# Nanobody replacements against a Selenomonas cystatin domain-containing protein

The target is a cystatin domain-containing protein from Selenomonas.

Target sequence: MQVSAAEAVTQAQPVRVQAAVEHVDGGWAVQQGRTALNRHVKQVFNKALDGLVGADYEPVALLGTQVVAGKNYAILCRITPTVLHPVTHWGVAYVYEDLQGNAKLLEVKDLELGY

Starting nanobody, numbered sequentially along the chain: QVQLVESGGGLVQAGGSLRLSCAVSGRISDINLIGWFRQAPGKEREFVATILWGVGFTLYADSVKGRFTISRDTAKNMVFLQMNSLKIEDTALYYCAVSTFFSPDRFGSRDGYSYWGQGTQVTVSS

Modelled complex:
């Protein structure tokens, strides 16, 4: 994980399989002053997760964005596995939107909340 | 640099309530998360609650959910932990912690927090 010491907007995590190939040198901008997912971010999320099976992913908050050739989004979501007795948990979906508006899910990371 | 000062700890009987405060100063424009952790004697420091500073969304450890509430006052640069229905098991040194880096998958991990206060003691008696 690379972060700018002077800008402190990206950090210690995330990521893997190889950091998205669209991430070149931009830092993450932490979402300031709002809790809302706007309509565009929800559309990008829905496009990126279209066809994903095994769980329902409910977007709850936009955590940050990263400018690349396009844009990366870090979106907090509530995850409910599609099983008989599901237990919901929290995760972060990392989503890439290209300059043409296509969306791709890069990864989902579960949150550690002390248990 | 960010400085943190906790206050509001004390001795309280089981079933009682306390409100902890964390005053934040320094380079506050970089704040991503402010959270509370606690450490009982002989145990590892554990996550209690955190708040996303910019958006106000809150997350809690299962052991405190429904009893504790984290809140913020962005105008005064303060974070609070209201602790209700206190149990003997809640006895611990409570730390305020700040993350100034973007690490959203580490909300409940000590490694996700850059700066720490010195702690305020909460003691719950029978």

All structures are predicted, and each effect comes from comparing modelled interfaces, not from measurement.

## Trial 1: V55T

V55T, in CDR2, is predicted to strengthen binding over the starting nanobody. Valine rests against target Q31, while threonine only grazes Q31 and G33 in a shifted pose. Threonine keeps the branched shape but trades a methyl for a hydroxyl, which may suit this polar target loop. The variant becomes the reference, the best design so far and the base for further replacements.

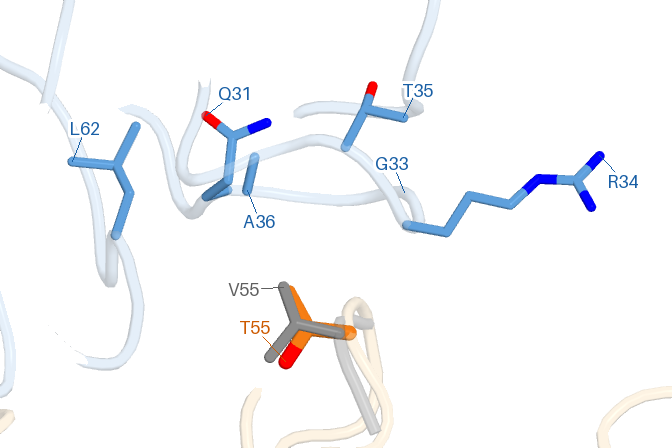
V55T near target Q31 and G33, with the old side chain gray, the new one orange and target residues blue. Each close-up shows one of several predicted models, with close polar atoms joined by dashes; the text goes by what most predictions agree on, which may be fewer bonds.

## Trial 2: N32S/G54P

Computed binding goes up with N32S/G54P. In CDR1, serine keeps asparagine's contact with target V30. In CDR2, glycine's backbone hydrogen bond to target G33 gives way to proline packing against V30 and Q32.

As the pose shifts, binder L52 reaches target V30, and binder T55 settles against target G33 and T35. Binder F57 and L59 lose target V60 and W90 respectively, and binder F102 loses a backbone hydrogen bond to target D25. Proline may stiffen CDR2 in a useful shape, but neither replacement is tested alone. Both join the reference.

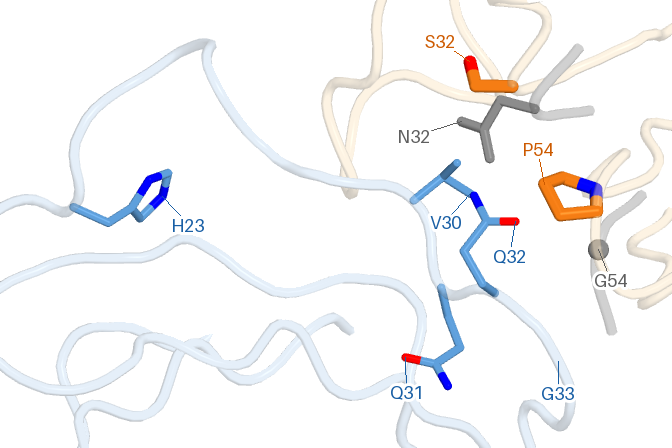
N32S/G54P beside target V30, Q31, Q32 and G33.

## Trial 3: P104A

P104A, in CDR3, is predicted to weaken binding greatly. Proline lies against target W28, A74 and Y94, whereas alanine meets L63 instead. The pose moves: binder L52 and P54 come off target V30, although other contacts form, such as binder F57 with target V60. Alanine probably cannot match the fit of proline's ring against the aromatic side chains. The reference keeps P104.

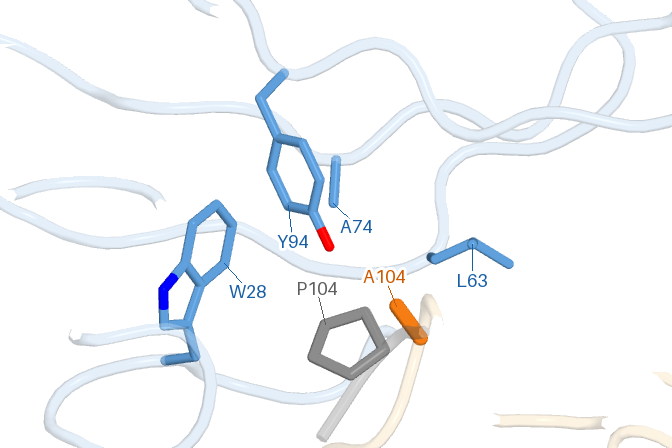
P104A among target W28, L63, A74 and Y94.

## Trial 4: P54S/F57L

P54S/F57L underperforms badly in silico and is dropped. In the reference, binder P54 touches target V30 and Q32, and binder F57 covers target T35, A61 and L76. The variant cannot be placed reliably, so its contacts are unknown. Losing proline's rigidity, the broad aromatic surface, or both could be responsible.

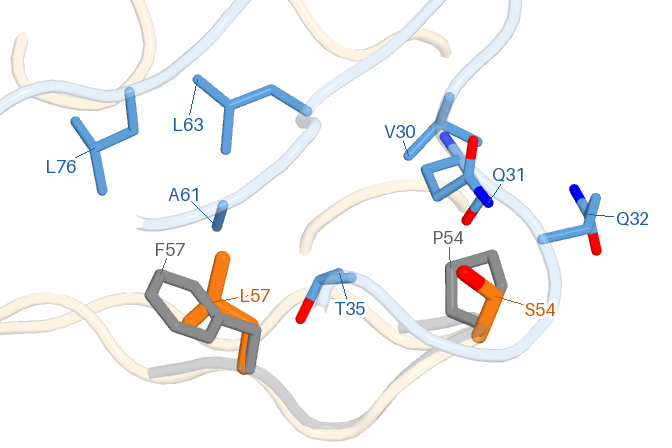
P54S/F57L laid onto the reference pose, near target V30, Q32, T35, A61 and L76.

## Trial 5: F102Q/P104L

With F102Q/P104L, predicted binding is sharply reduced. These CDR3 residues normally share a largely hydrophobic patch, F102 on target V30 and L63, and P104 on target W28, A74 and Y94. No trustworthy pose emerges for the variant. Glutamine may be too polar and leucine poorly shaped, but this trial cannot separate them. The reference stands.

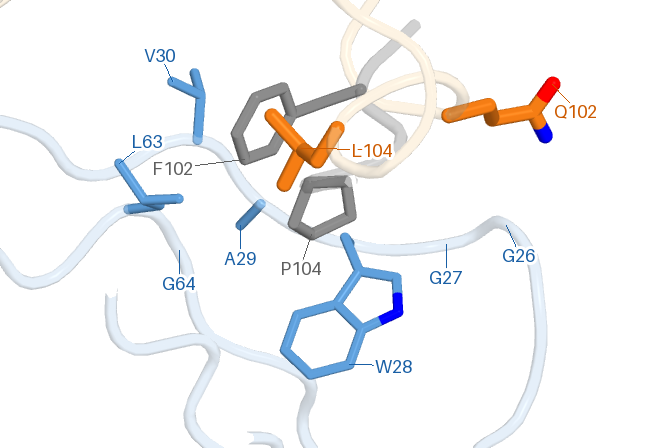
F102Q/P104L overlaid on the reference pose, with target W28, V30 and L63.

## Trial 6: F107V

F107V, in CDR3, is predicted to improve binding. Phenylalanine spans target L111 and L113, while valine keeps only L111, and the pose shifts. The contacts alone do not explain the gain, though a compact hydrophobic side chain might let the loop seat more comfortably. V107 enters the reference alongside S32, P54 and T55.

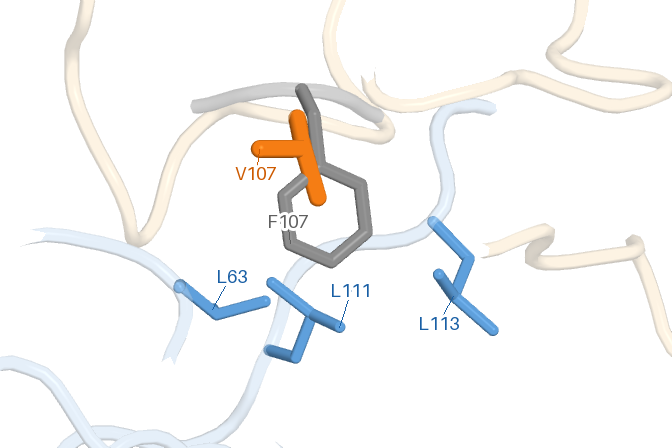
F107V next to target L63, L111 and L113.

## Trial 7: P54L

Computed binding goes down steeply with P54L. Proline sits against target V30 and Q32, but the leucine variant has no dependable placement. Since leucine is also nonpolar, the position seems to need proline's compact ring or backbone restraint more than hydrophobicity alone. P54 stays.

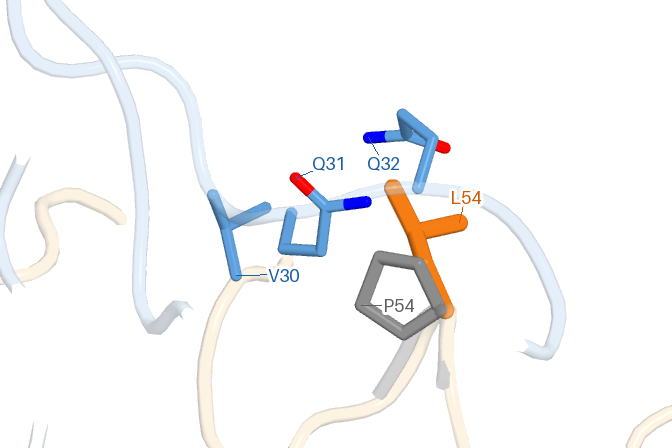
P54L superimposed on the reference pose, beside target V30, Q31 and Q32.

## Trial 8: L52Y

The CDR2 replacement L52Y is predicted to impair binding severely. Leucine bridges target V30, in a loop, and L63, on a strand. With tyrosine, the complex is too uncertain to read contacts from. A larger, rigid ring ending in a hydroxyl plausibly fits this aliphatic spot poorly. The reference retains leucine.

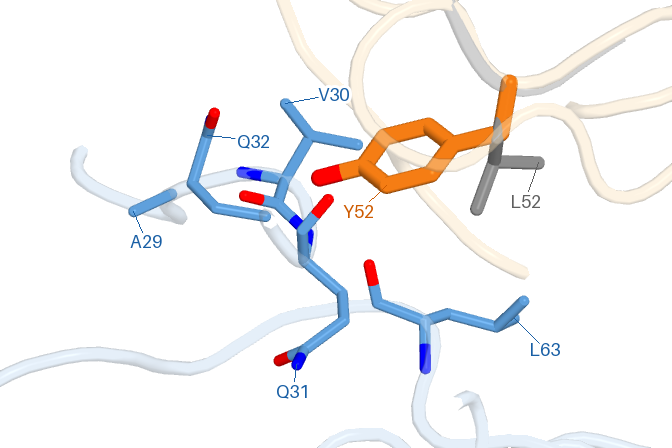
L52Y laid onto the reference pose, near target V30 and L63.

## Trial 9: L52T/P54A

L52T/P54A underperforms the reference by a wide margin in silico and is set aside. Both original residues lean on target V30, with binder L52 also reaching target L63 and binder P54 reaching target Q32. The variant's position is unresolved. Two smaller side chains may leave V30 poorly covered, though their separate effects are unknown.

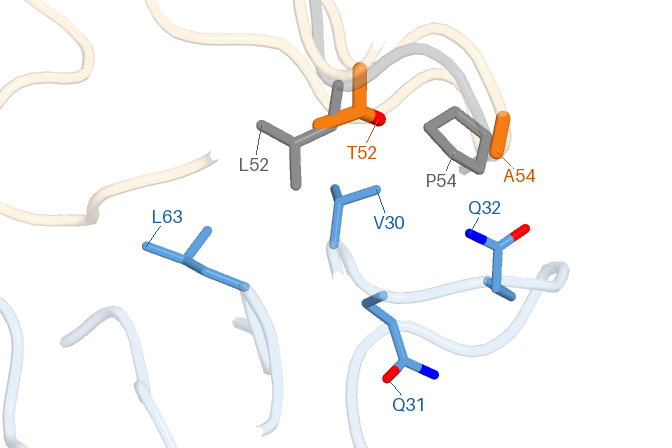
L52T/P54A overlaid on the reference pose, with target V30, Q32 and L63.

## Trial 10: P54S/R106G

Predicted binding is greatly reduced by P54S/R106G. The nanobody adopts a different pose, where S54 only brushes target Q31, G33 and R34, in place of proline's packing against V30 and Q32. In CDR3, R106's salt bridge to target E112 disappears, and glycine makes no lasting contact. Either loss could matter, and neither replacement is kept.

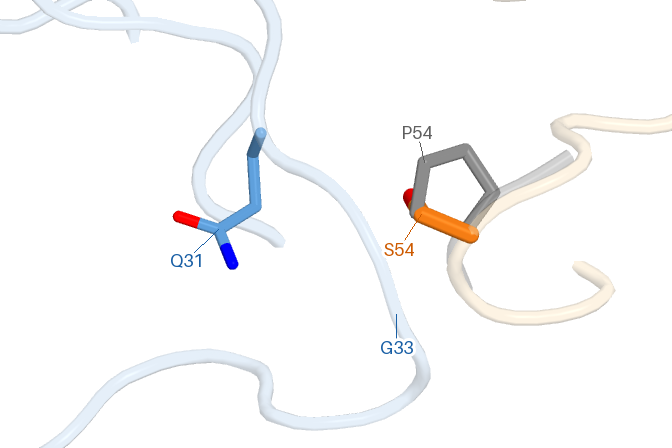
P54S near target Q31 and G33, with the old binder laid onto the new pose.

## Trial 11: P104L

P104L alone is predicted to weaken binding drastically. Proline nestles against target W28, A74 and Y94, whereas leucine yields no reliable complex. This replacement could therefore account for trial 5, leaving the effect of F102Q unknown. With both smaller alanine and larger leucine disfavored, proline's shape or rigidity probably matters, and it remains in the reference.

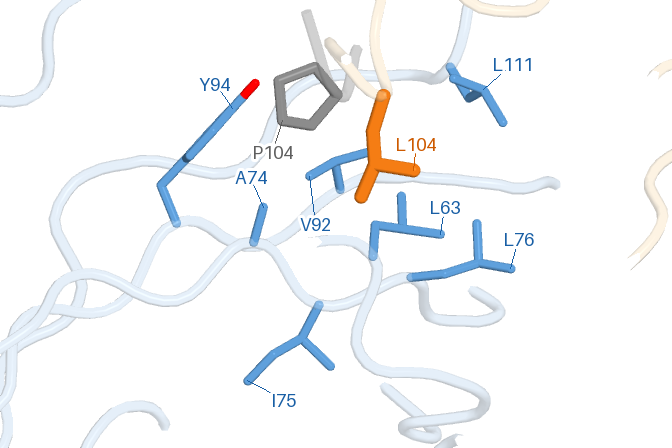
P104L superimposed on the reference pose, among target L63, A74, V92 and Y94.

## Trial 12: S32L/S109G

With S32L/S109G, computed binding goes down heavily. In the reference, binder S32 touches target V30, and S109 in CDR3 hydrogen-bonds to target E112. The variant's contacts cannot be assigned with confidence. Leucine might crowd V30, while glycine removes a hydroxyl and may loosen the loop, so the cause is ambiguous. Both serines are retained.

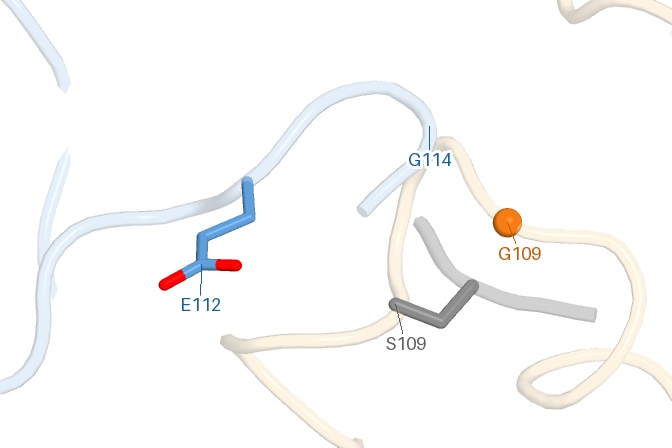
S109G beside target E112 and G114.

## Trial 13: S32N/G108T

S32N/G108T is predicted to impair binding. The restored asparagine contacts target V30, as serine does. In CDR3, G108 only skims target E112, L113 and G114, whereas threonine hydrogen-bonds to the E112 backbone and rests against L113. These added contacts do not explain the decline, which could come from either replacement. The reference is unchanged.

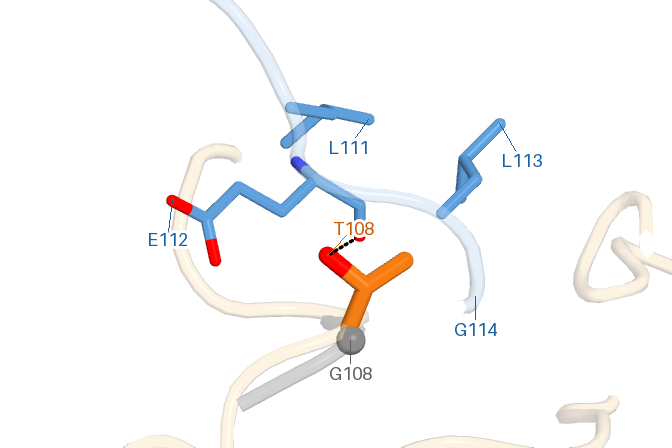
G108T alongside target L111, E112, L113 and G114.

## Trial 14: G108R

G108R strongly underperforms in silico and is discarded. Arginine presses against target L111 and E112, where glycine makes only glancing contact with that loop. However, the pose shifts, binder F102 loses target A29, and binder D105 loses target V92. A long side chain here may push CDR3 away from more valuable contacts.

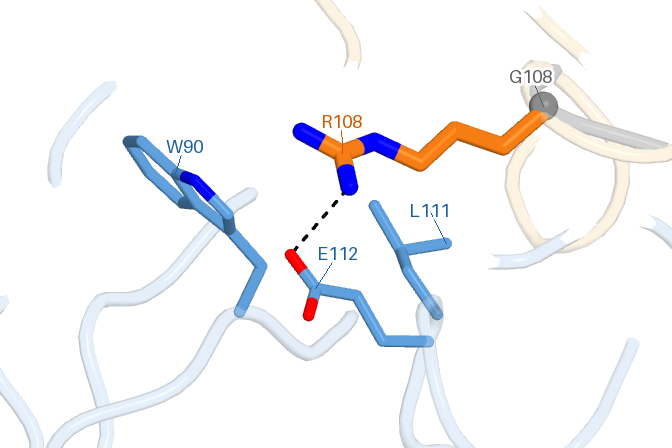
G108R near target W90, L111 and E112, with the old binder laid onto the new pose.

## Trial 15: L52M

Predicted binding is reduced with L52M. Methionine keeps leucine's contact with target L63 but loses V30. The penalty is milder than for tyrosine, suggesting that a flexible nonpolar chain partly substitutes, while branched leucine fits both partners best. L52 stays.

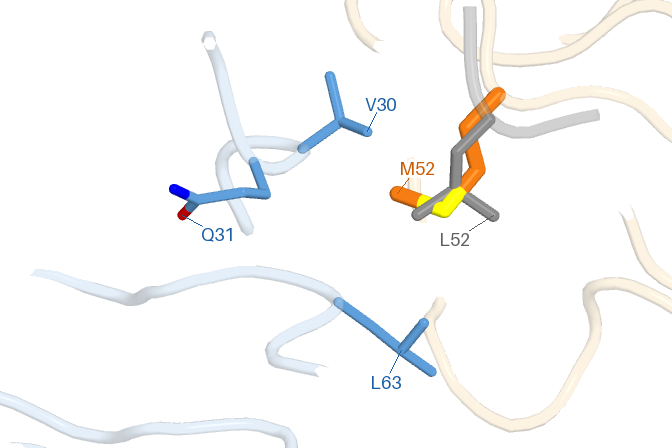
L52M with target V30, Q31 and L63.

## The best design

The overall best is the reference from trial 6, carrying N32S/G54P/V55T/F107V. It far outperforms the starting nanobody in silico, and its interface is predicted with confidence.

Final sequence: QVQLVESGGGLVQAGGSLRLSCAVSGRISDISLIGWFRQAPGKEREFVATILWPTGFTLYADSVKGRFTISRDTAKNMVFLQMNSLKIEDTALYYCAVSTFFSPDRVGSRDGYSYWGQGTQVTVSS

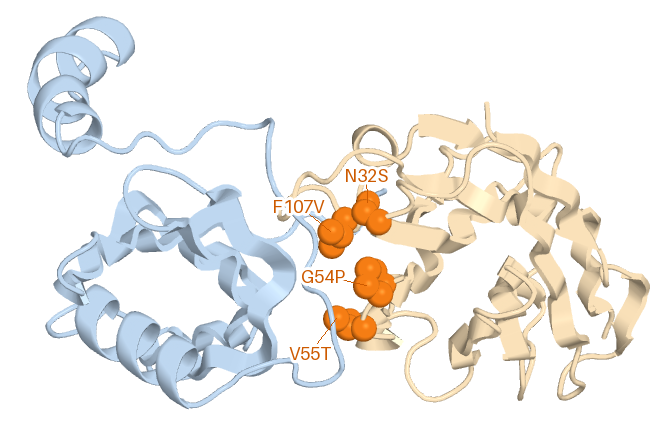
The final complex, with the target pale blue, the binder pale orange and side chains that differ from the start as orange spheres.

## What this target wants from a binder

The predictions favor closely fitted nonpolar side chains at the center: binder L52 and F102 against target V30 and L63, P54 against target V30 and Q32, and P104 against target W28, A74 and Y94. Single replacements support leucine at 52 and both prolines. The case for aromatic F102, and for F57 on target A61 and L76, rests on contacts and paired replacements.

Around this center, the models prefer small, polar T55 beside target Q31 to G33, and compact, hydrophobic V107 on target L111. Small S32 accompanies them at target V30, although its contribution is never isolated.

The favored design also complements the target's charges. Binder D105 forms a salt bridge with target K109 and hydrogen-bonds to Y94, while binder R106 and S109 engage target E112. These look worth preserving, though none is tested alone.

The predictions argue against replacing either proline, reshaping L52, or putting a bulky side chain at binder position 108, where extra local contacts do not bring better computed binding.